The starting design is a 77-residue helical minibinder against subunit A of the SoxAX cytochrome complex from Ferrovum.

Target sequence: MTGRTNIKGLLGLVLGSWMVVAQGAGLDPELDKVAQQGKDLFSHATFDGNGAFCESCHRNGGVGPGRRPDGQAIPSLTNAAAIFPRYKAKAGRVFTLQDQIRGCVGMALQGKAPAYGSDELTALTVYVTSLAQGKPLDMGGKPQ

Starting design: SFDEALKTLKKILEAGDGDLLVEYMMEAGNKSNEFQDFVMSSKEEAKKMAEKNPKHKELFDLLGGDEEDSLLDIFKF

Computed backbone of the complex, before any changes:
Amino acid sequence: MTGRTNIKGLLGLVLGSWMVVAQGAGLDPELDKVAQQGKDLFSHATFDGNGAFCESCHRNGGVGPGRRPDGQAIPSLTNAAAIFPRYKAKAGRVFTLQDQIRGCVGMALQGKAPAYGSDELTALTVYVTSLAQGKPLDMGGKPQ
Amino acid sequence: SFDEALKTLKKILEAGDGDLLVEYMMEAGNKSNEFQDFVMSSKEEAKKMAEKNPKHKELFDLLGGDEEDSLLDIFKF
């Protein structure tokens, strides 16, 4: 059983193994890992602010309409990444999704906005971007 | 204070420095709950607040009021 079974079994297992990995093609495990880190921040991180976190208002992980504390509805985040970058004429500059996320942390949570290039901003950006997976790019479009 | 934030915002808008404007508005929101409350209000509520308080009226107009490109929408989706 040792010599012949091992040789034939090794060939079969090797072929089967690489095909299972190929079924996962198109999903980067490191991208998914960072998206999960962003989801955790979205649901818990207050950034030393007023005690709110992203999901305090952007309910259900940002999928579907959210609510502000005063009861006012806010748009779904499902196309948020698809409508950036966008020009804001009154500010005289283009806004990226990262600018918007930093602004929401600073203004809505009254928190310390995560620095550009930080792991926290990267993770939040990846999470919010993942919500727009499969949606067409619509720079400057309207939120859902 | 709200008064100090308003005065500084005027200077920044006169300079036309959009990057400084964005950073300052976040700082002003962190240091003044009245400023944060106003900016995070809907345009409709901000307009009502502006009708009742001259300082709110001044900020409302400075941010662009109910215009389509108003800064009242800068940190909202």
């Amino acid at each position: 059983m040792t010599g012949r079974t091992n040789i034939k079994g090794l060939l079969g297992l090797v072929l089967g193994s690489w095909m299972v990995v190929a079924q996962g093609a198109g999903l980067d495990p490191e991208l998914d890992k960072v998206a999960q880190q962003g989801k955790d921040l979205f649901s818990h991180a207050t950034f030393d602010g007023n005690g709110a976190f992203c999901e305090s208002c952007h309910r259900n992980g940002g999928v579907g309409p959210g609510r502000r504390p005063d009861g006012q509805a806010i748009p779904s985040l499902t196309n948020a990444a698809a409508i950036f970058p966008r020009y804001k004429a009154k500010a005289g500059r283009v806004f990226t999704l990262q600018d918007q996320i930093r602004g929401c942390v600073g203004m809505a949570l009254q928190g310390k906005a995560p620095a550009y290039g930080s792991d926290e901003l990267t993770a939040l950006t990846v999470y919010v971007t993942s919500l727009a997976q499969g949606k067409p790019l619509d720079m400057g479009g309207k939120p859902q | 204070s709200f008064d100090e934030a308003l005065k500084t915002l005027k200077k920044i808008l006169e300079a036309g420095d959009g990057d400084l404007l964005v950073e300052y508005m976040m700082e002003a929101g962190n240091k003044s709950n009245e400023f944060q409350d106003f900016v995070m209000s809907s345009k409709e509520e901000a307009k009502k607040m502006a009708e009742k308080n001259p300082k709110h009226k001044e900020l409302f107009d400075l941010l662009g009021g109910d215009e389509e490109d108003s800064l009242l929408d800068i940190f909202k989706f």

The binder's second and third helices lie against the target's stretch from Arg102 to Gln110, with several side chains gathered around target Met107. Binder Asp19 and Glu23 form salt bridges with target Arg93 and Arg102, and the binder's C-terminal loop adds hydrophobic contacts. All structures here are computed, and every gain or loss of binding is a prediction rather than a measurement. Each candidate is built on the best design so far and compared with it.

## Candidate 1: positions 62 and 76

Changing binder leucine 62 to glutamate and lysine 76 to glutamate leaves predicted binding about the same. Leu62, in the fifth helix, has no stable target contact, and Glu62 only grazes target Lys90. In the terminal loop, Lys76 brushes target Gln100, while Glu76 also brushes Arg68, Pro75 and Lys88. Neither new charge forms a salt bridge, which may explain the indifference. Neither is kept.

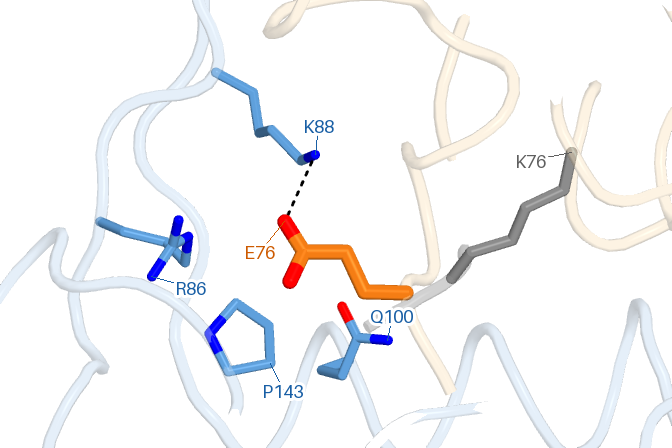
Lysine 76 to glutamate near target Lys88 and Gln100, with the old side chain gray, the new one orange and target residues blue. Throughout, dashed lines are the polar contacts of just the one model drawn; the text goes by what most predictions agree on, which may be fewer bonds.

## Candidate 2: positions 26, 36 and 71

The predicted outcome of methionine 26 to phenylalanine, glutamine 36 to serine and leucine 71 to valine is a large loss of binding. Originally, binder Met26 lies over target Gly103 and Gly106, Gln36 hydrogen-bonds to the backbone of target Met107, and Leu71 rests on target Lys90 and Ala91. The candidate has no reliable pose, so the loss cannot be traced to one replacement. All are dropped.

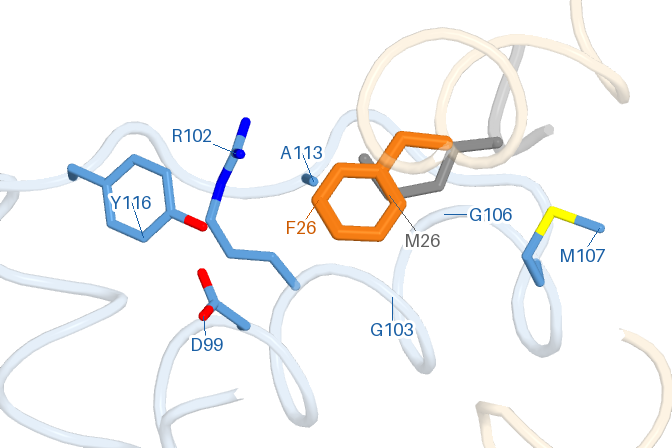
Methionine 26 to phenylalanine, with target Gly103, Gly106 and Met107.

## Candidate 3: positions 33 and 36

When you change asparagine 33 to serine and glutamine 36 to glutamate, predicted affinity falls. In the binder's third helix, Asn33 hydrogen-bonds to target Gln110, and Gln36 to the Met107 backbone. The shorter Ser33 makes no lasting contact, and Glu36, which lacks the amide's hydrogen-bond donor, only skims Gln110. Either loss could be responsible, and the pair is discarded.

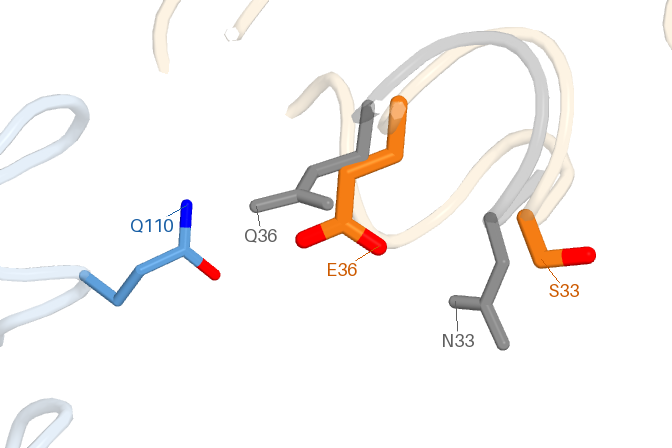
Asparagine 33 to serine and glutamine 36 to glutamate beside target Gln110, with the old binder laid onto the new pose.

## Candidate 4: positions 19, 74 and 75

For the candidate with aspartate 19 to glutamine, isoleucine 74 to leucine and phenylalanine 75 to leucine, binding is expected to deteriorate. Binder Gln19 lacks the charge that pairs Asp19 with target Arg93. The leucines reshape the loop where Ile74 meets target Phe95 and Phe75 covers target Gly103 and Met107. No dependable pose emerges to separate these effects, and none is carried forward.

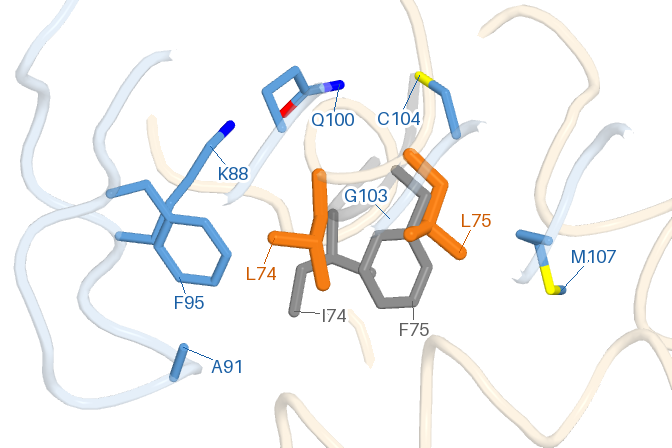
Isoleucine 74 to leucine and phenylalanine 75 to leucine, with target Lys88, Phe95, Gly103 and Met107.

## Candidate 5: position 25

Changing methionine 25 to serine sharply weakens predicted binding. Binder Met25 only grazes target Met107, yet with serine the complex cannot be placed confidently. So light a contact does not explain the loss; the methionine may help support the binder's second helix. It stays.

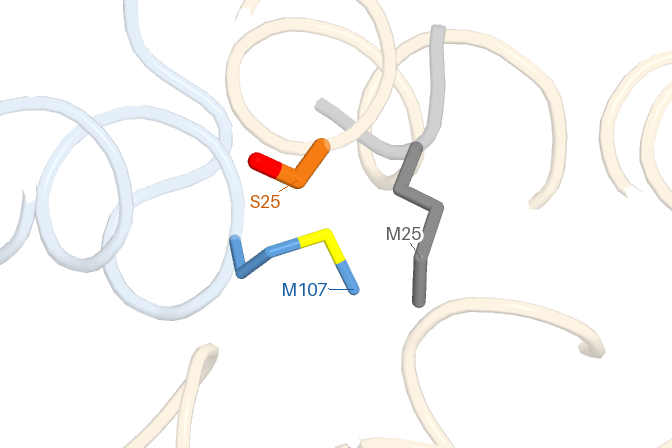
Methionine 25 to serine beside target Met107.

## Candidate 6: positions 22, 33 and 75

The computed outcome of valine 22 to lysine, asparagine 33 to glutamine and phenylalanine 75 to tyrosine is probably a loss of binding. Binder Lys22 keeps valine's contacts with target Arg93 and Phe95 and adds a salt bridge to Asp99. Tyr75 sits much as Phe75 does, but Gln33 loses the hydrogen bond to target Gln110.

Elsewhere, binder Glu68 pairs with target Lys142, while the terminal loop loses contacts with target Ala80, Lys88 and Ala91. The new salt bridges apparently do not make up for the losses, and the candidate is set aside.

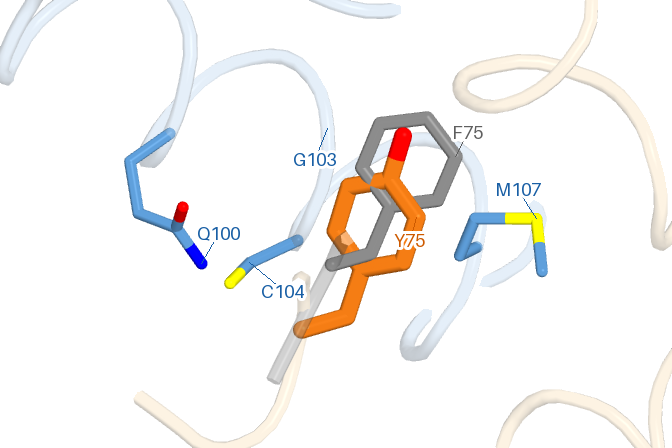
Phenylalanine 75 to tyrosine, with target Gln100, Gly103, Cys104 and Met107.

## Candidate 7: position 71

When you change leucine 71 to phenylalanine, predicted affinity falls steeply. Binder Leu71 nestles against target Lys90 and Ala91, whereas Phe71 yields no trustworthy pose. A rigid ring may fit this spot poorly, so leucine remains.

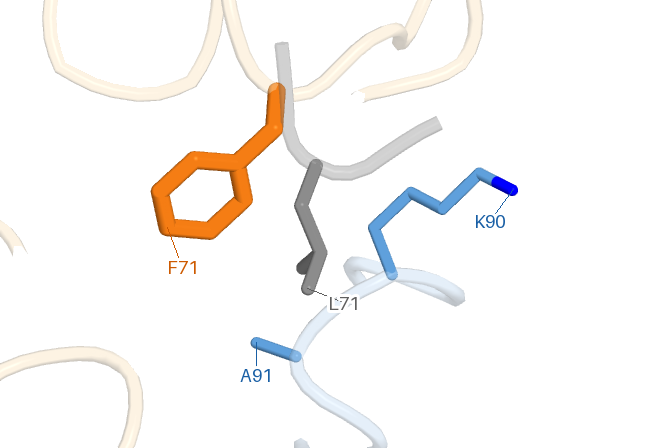
Leucine 71 to phenylalanine beside target Lys90 and Ala91.

## Candidate 8: position 71

For leucine 71 to valine alone, binding is predicted to deteriorate. The shorter Val71 still meets target Lys90 but loses Ala91, and new contacts from binder Ile74 to Ala91 and Met25 to Met107 do not appear to compensate. With both a larger and a smaller side chain faring worse, the site seems to suit leucine's size and shape, and it is retained. The loss is milder than in candidate 2, suggesting that the other replacements there add to the damage.

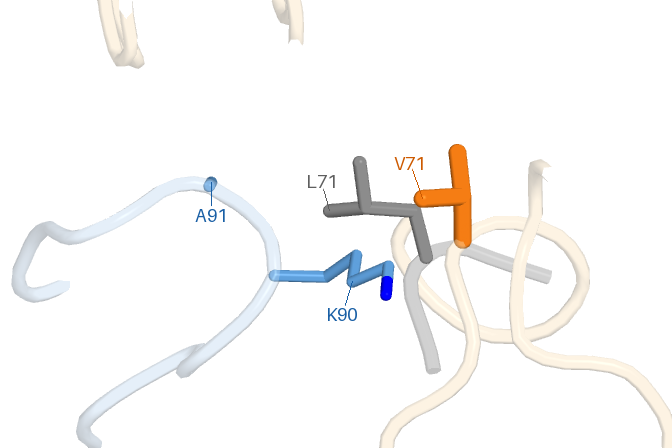
Leucine 71 to valine beside target Lys90 and Ala91.

## Candidate 9: position 35

Changing phenylalanine 35 to glutamine greatly weakens modelled binding. Binder Phe35 presses on target Met107 from the third helix, and with glutamine no convincing pose is found. Aromatic rings pack well against methionine, and a polar amide is probably a poor substitute. Phe35 stays.

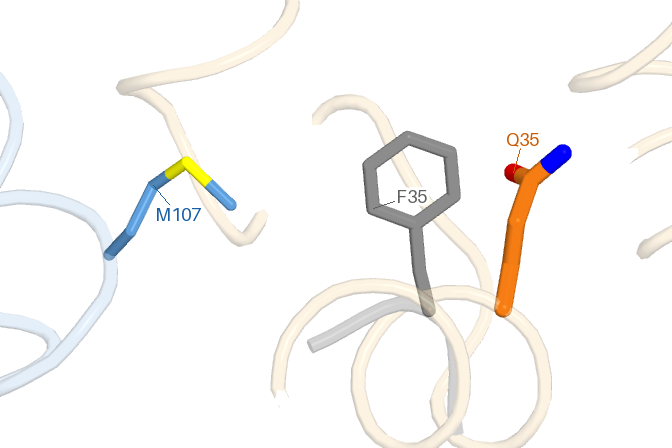
Phenylalanine 35 to glutamine beside target Met107.

## Candidate 10: positions 30 and 63

The predicted outcome of asparagine 30 to glutamine and leucine 63 to valine is a gain in binding. Binder Asn30, in the second helix, simply rests on target Gln110. One carbon longer, Gln30 keeps that contact and hydrogen-bonds to the backbone of target Gly106 and Gly111. Position 63 only brushes target Lys90 either way, while binder Asp69 gains packing and a backbone hydrogen bond at target Ala89.

Glutamine's reach is a plausible explanation, though neither replacement is tried alone. Both enter the best design so far.

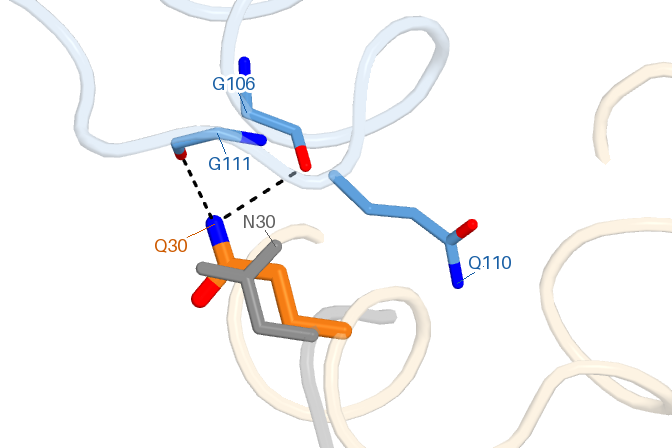
Asparagine 30 to glutamine, with target Gly106, Gln110 and Gly111.

## Candidate 11: position 41

When you change serine 41 to threonine, predicted affinity rises. Binder Ser41, in the loop after the third helix, makes only glancing contact with target Arg68 and Gln72. Thr41 hydrogen-bonds to Gln72, perhaps because its extra methyl group steadies the hydroxyl. Binder Asp69 loses its hold on target Ala89, so that contact seems dispensable. Thr41 is carried forward.

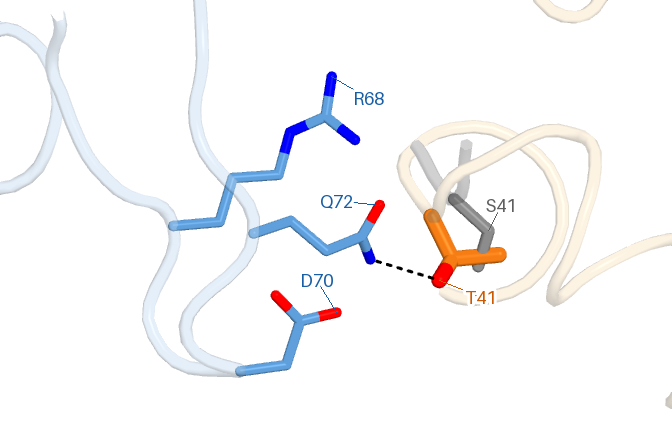
Serine 41 to threonine, with target Arg68, Asp70 and Gln72.

## Candidate 12: position 33

For asparagine 33 to proline, binding is expected to deteriorate badly. Binder Pro33 has no polar side chain to bond with target Gln110, and it constrains the backbone as well. Serine and glutamine also lose this bond, suggesting that it depends on asparagine's particular geometry. Asn33 stays.

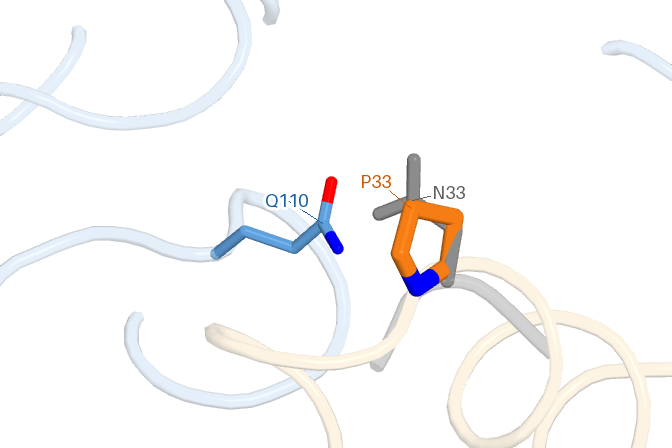
Asparagine 33 to proline beside target Gln110.

## Candidate 13: position 77

Changing phenylalanine 77 to lysine severely weakens predicted binding. The binder's last residue sits among target Leu77, Ala80, Phe84, Leu97, Gln100 and Cys104. Lysine keeps only Phe84 and Gln100, and brings a positive charge close to target Arg86. The loop's backbone hydrogen bond to Gln100 also shifts from binder Phe75 to Ile74. A repelled charge in a largely hydrophobic pocket is the likely problem, and lysine is rejected.

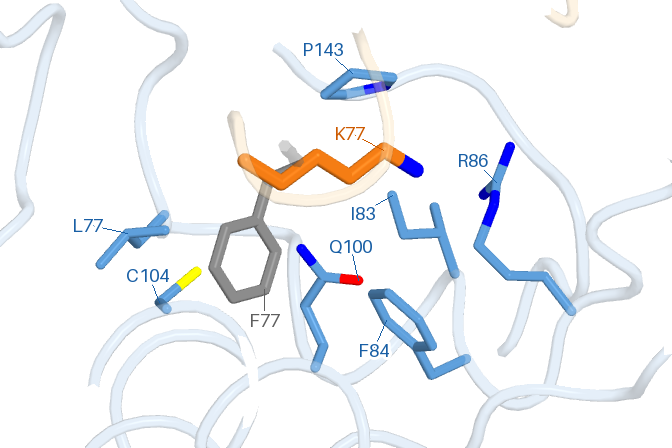
Phenylalanine 77 to lysine, with target Leu77, Phe84, Arg86 and Gln100.

## Candidate 14: positions 42 and 75

The computed outcome of serine 42 to alanine and phenylalanine 75 to methionine is a large loss of binding. Beforehand, binder Ser42 lies against target Gln72 with a backbone hydrogen bond, and Phe75 covers target Gly103 and Met107. The candidate has no reliable pose, as with leucine at 75 in candidate 4. This hints that the ring matters, but both cases include other replacements. Neither change is kept.

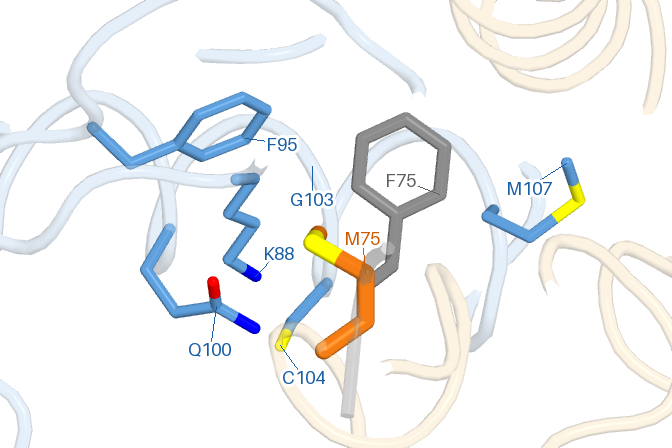
Phenylalanine 75 to methionine near target Phe95, Gly103 and Met107, with the candidate laid onto the earlier design's pose.

## Candidate 15: positions 37, 62 and 77

When you change aspartate 37 to phenylalanine, leucine 62 to methionine and phenylalanine 77 to leucine, predicted affinity rises. Binder Phe37 grazes target Asp70, where Asp37 has no stable contact, and position 62 still only brushes target Lys90. Binder Leu77 gives up much of the pocket but keeps target Phe84 and Gln100 and reaches Pro143, while binder Phe75 gains target Phe95.

Leucine abandons the same contacts as lysine, which suggests that charge is the main trouble in candidate 13. The contacts do not show which replacement brings the gain, and all three join the best design so far.

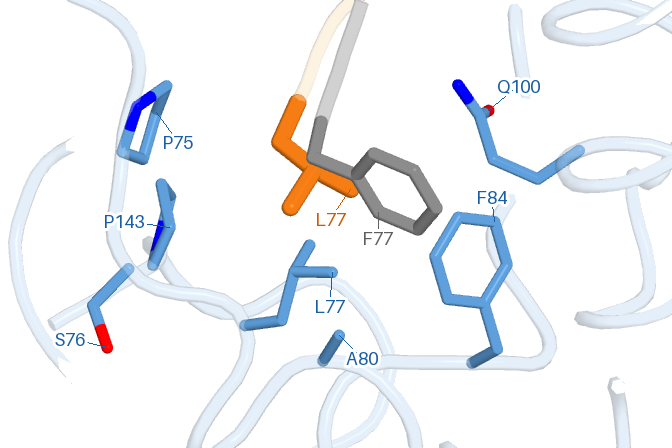
Phenylalanine 77 to leucine, with target Phe84, Gln100 and Pro143.

## Candidate 16: positions 19 and 40

For aspartate 19 to proline with methionine 40 to glutamine, binding is predicted to deteriorate sharply. Binder Pro19 loses the salt bridge to target Arg93. Gln40 keeps methionine's contacts with target Arg68, Met107 and Ala108, but brings a polar group to a nonpolar patch. Binder Phe35 also slips off Met107, while Ser42 regains a backbone hydrogen bond to target Gln72. Either replacement could be to blame, and both are dropped.

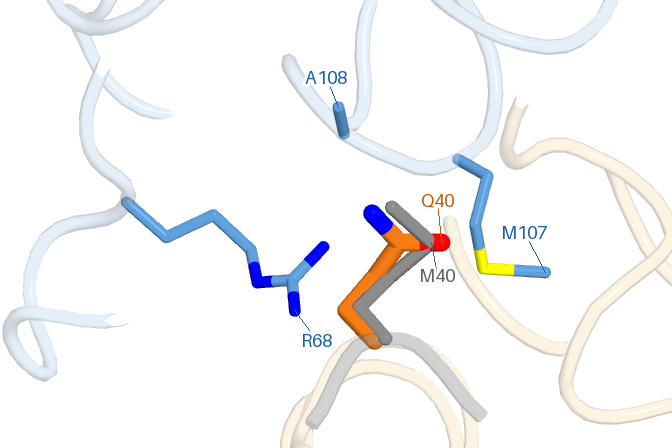
Methionine 40 to glutamine, with target Arg68, Met107 and Ala108.

## Candidate 17: position 40

Changing methionine 40 to tryptophan weakens predicted binding. Binder Trp40 still lies on target Met107 and Ala108, but its backbone no longer hydrogen-bonds to Arg68. Neighbouring Thr41 loses its hydrogen bond, by now made to target Asp70, although binder Met26 gains contact with target Arg102. The bulky ring may displace this part of the binder, and Met40 stays.

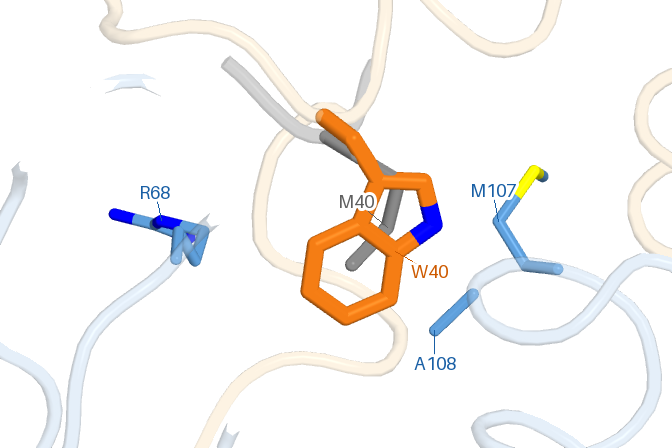
Methionine 40 to tryptophan, with target Arg68, Met107 and Ala108.

## The resulting design

The best design overall is candidate 15, which carries Gln30, Phe37, Thr41, Met62, Val63 and Leu77. Its interface is modelled with confidence, and its predicted binding is far better than that of the starting design.

Final design: SFDEALKTLKKILEAGDGDLLVEYMMEAGQKSNEFQFFVMTSKEEAKKMAEKNPKHKELFDMVGGDEEDSLLDIFKL

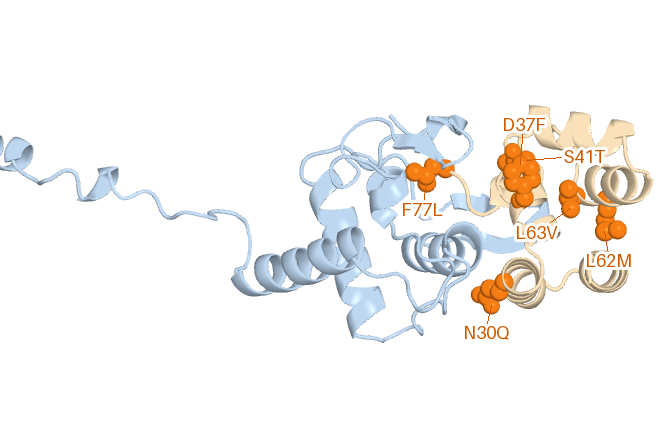
The whole final complex, with the target pale blue, the binder pale orange and side chains that differ from the start shown as orange spheres.

## What this target wants

The predictions favor hydrophobic cover around target Met107, supplied by binder Phe35, Val39, Met40 and Phe75, with Met26 over the nearby glycines. Met25 matters despite its slight contact. Around target Gln110 they favor amides of suitable length, namely binder Gln30, Asn33 and Gln36, and near target Asp70 and Gln72 they favor threonine at binder position 41.

In the binder's terminal loop, they favor leucine at 71 and an uncharged hydrophobic residue at 77. The best design also retains the salt bridges from binder Asp19 and Glu23 to target Arg93 and Arg102, though neither is tested in isolation.

The predictions argue against small or polar substitutes at binder positions 25 and 35, proline at 33, tryptophan at 40, a larger or smaller side chain at 71, and positive charge at 77 beside target Arg86.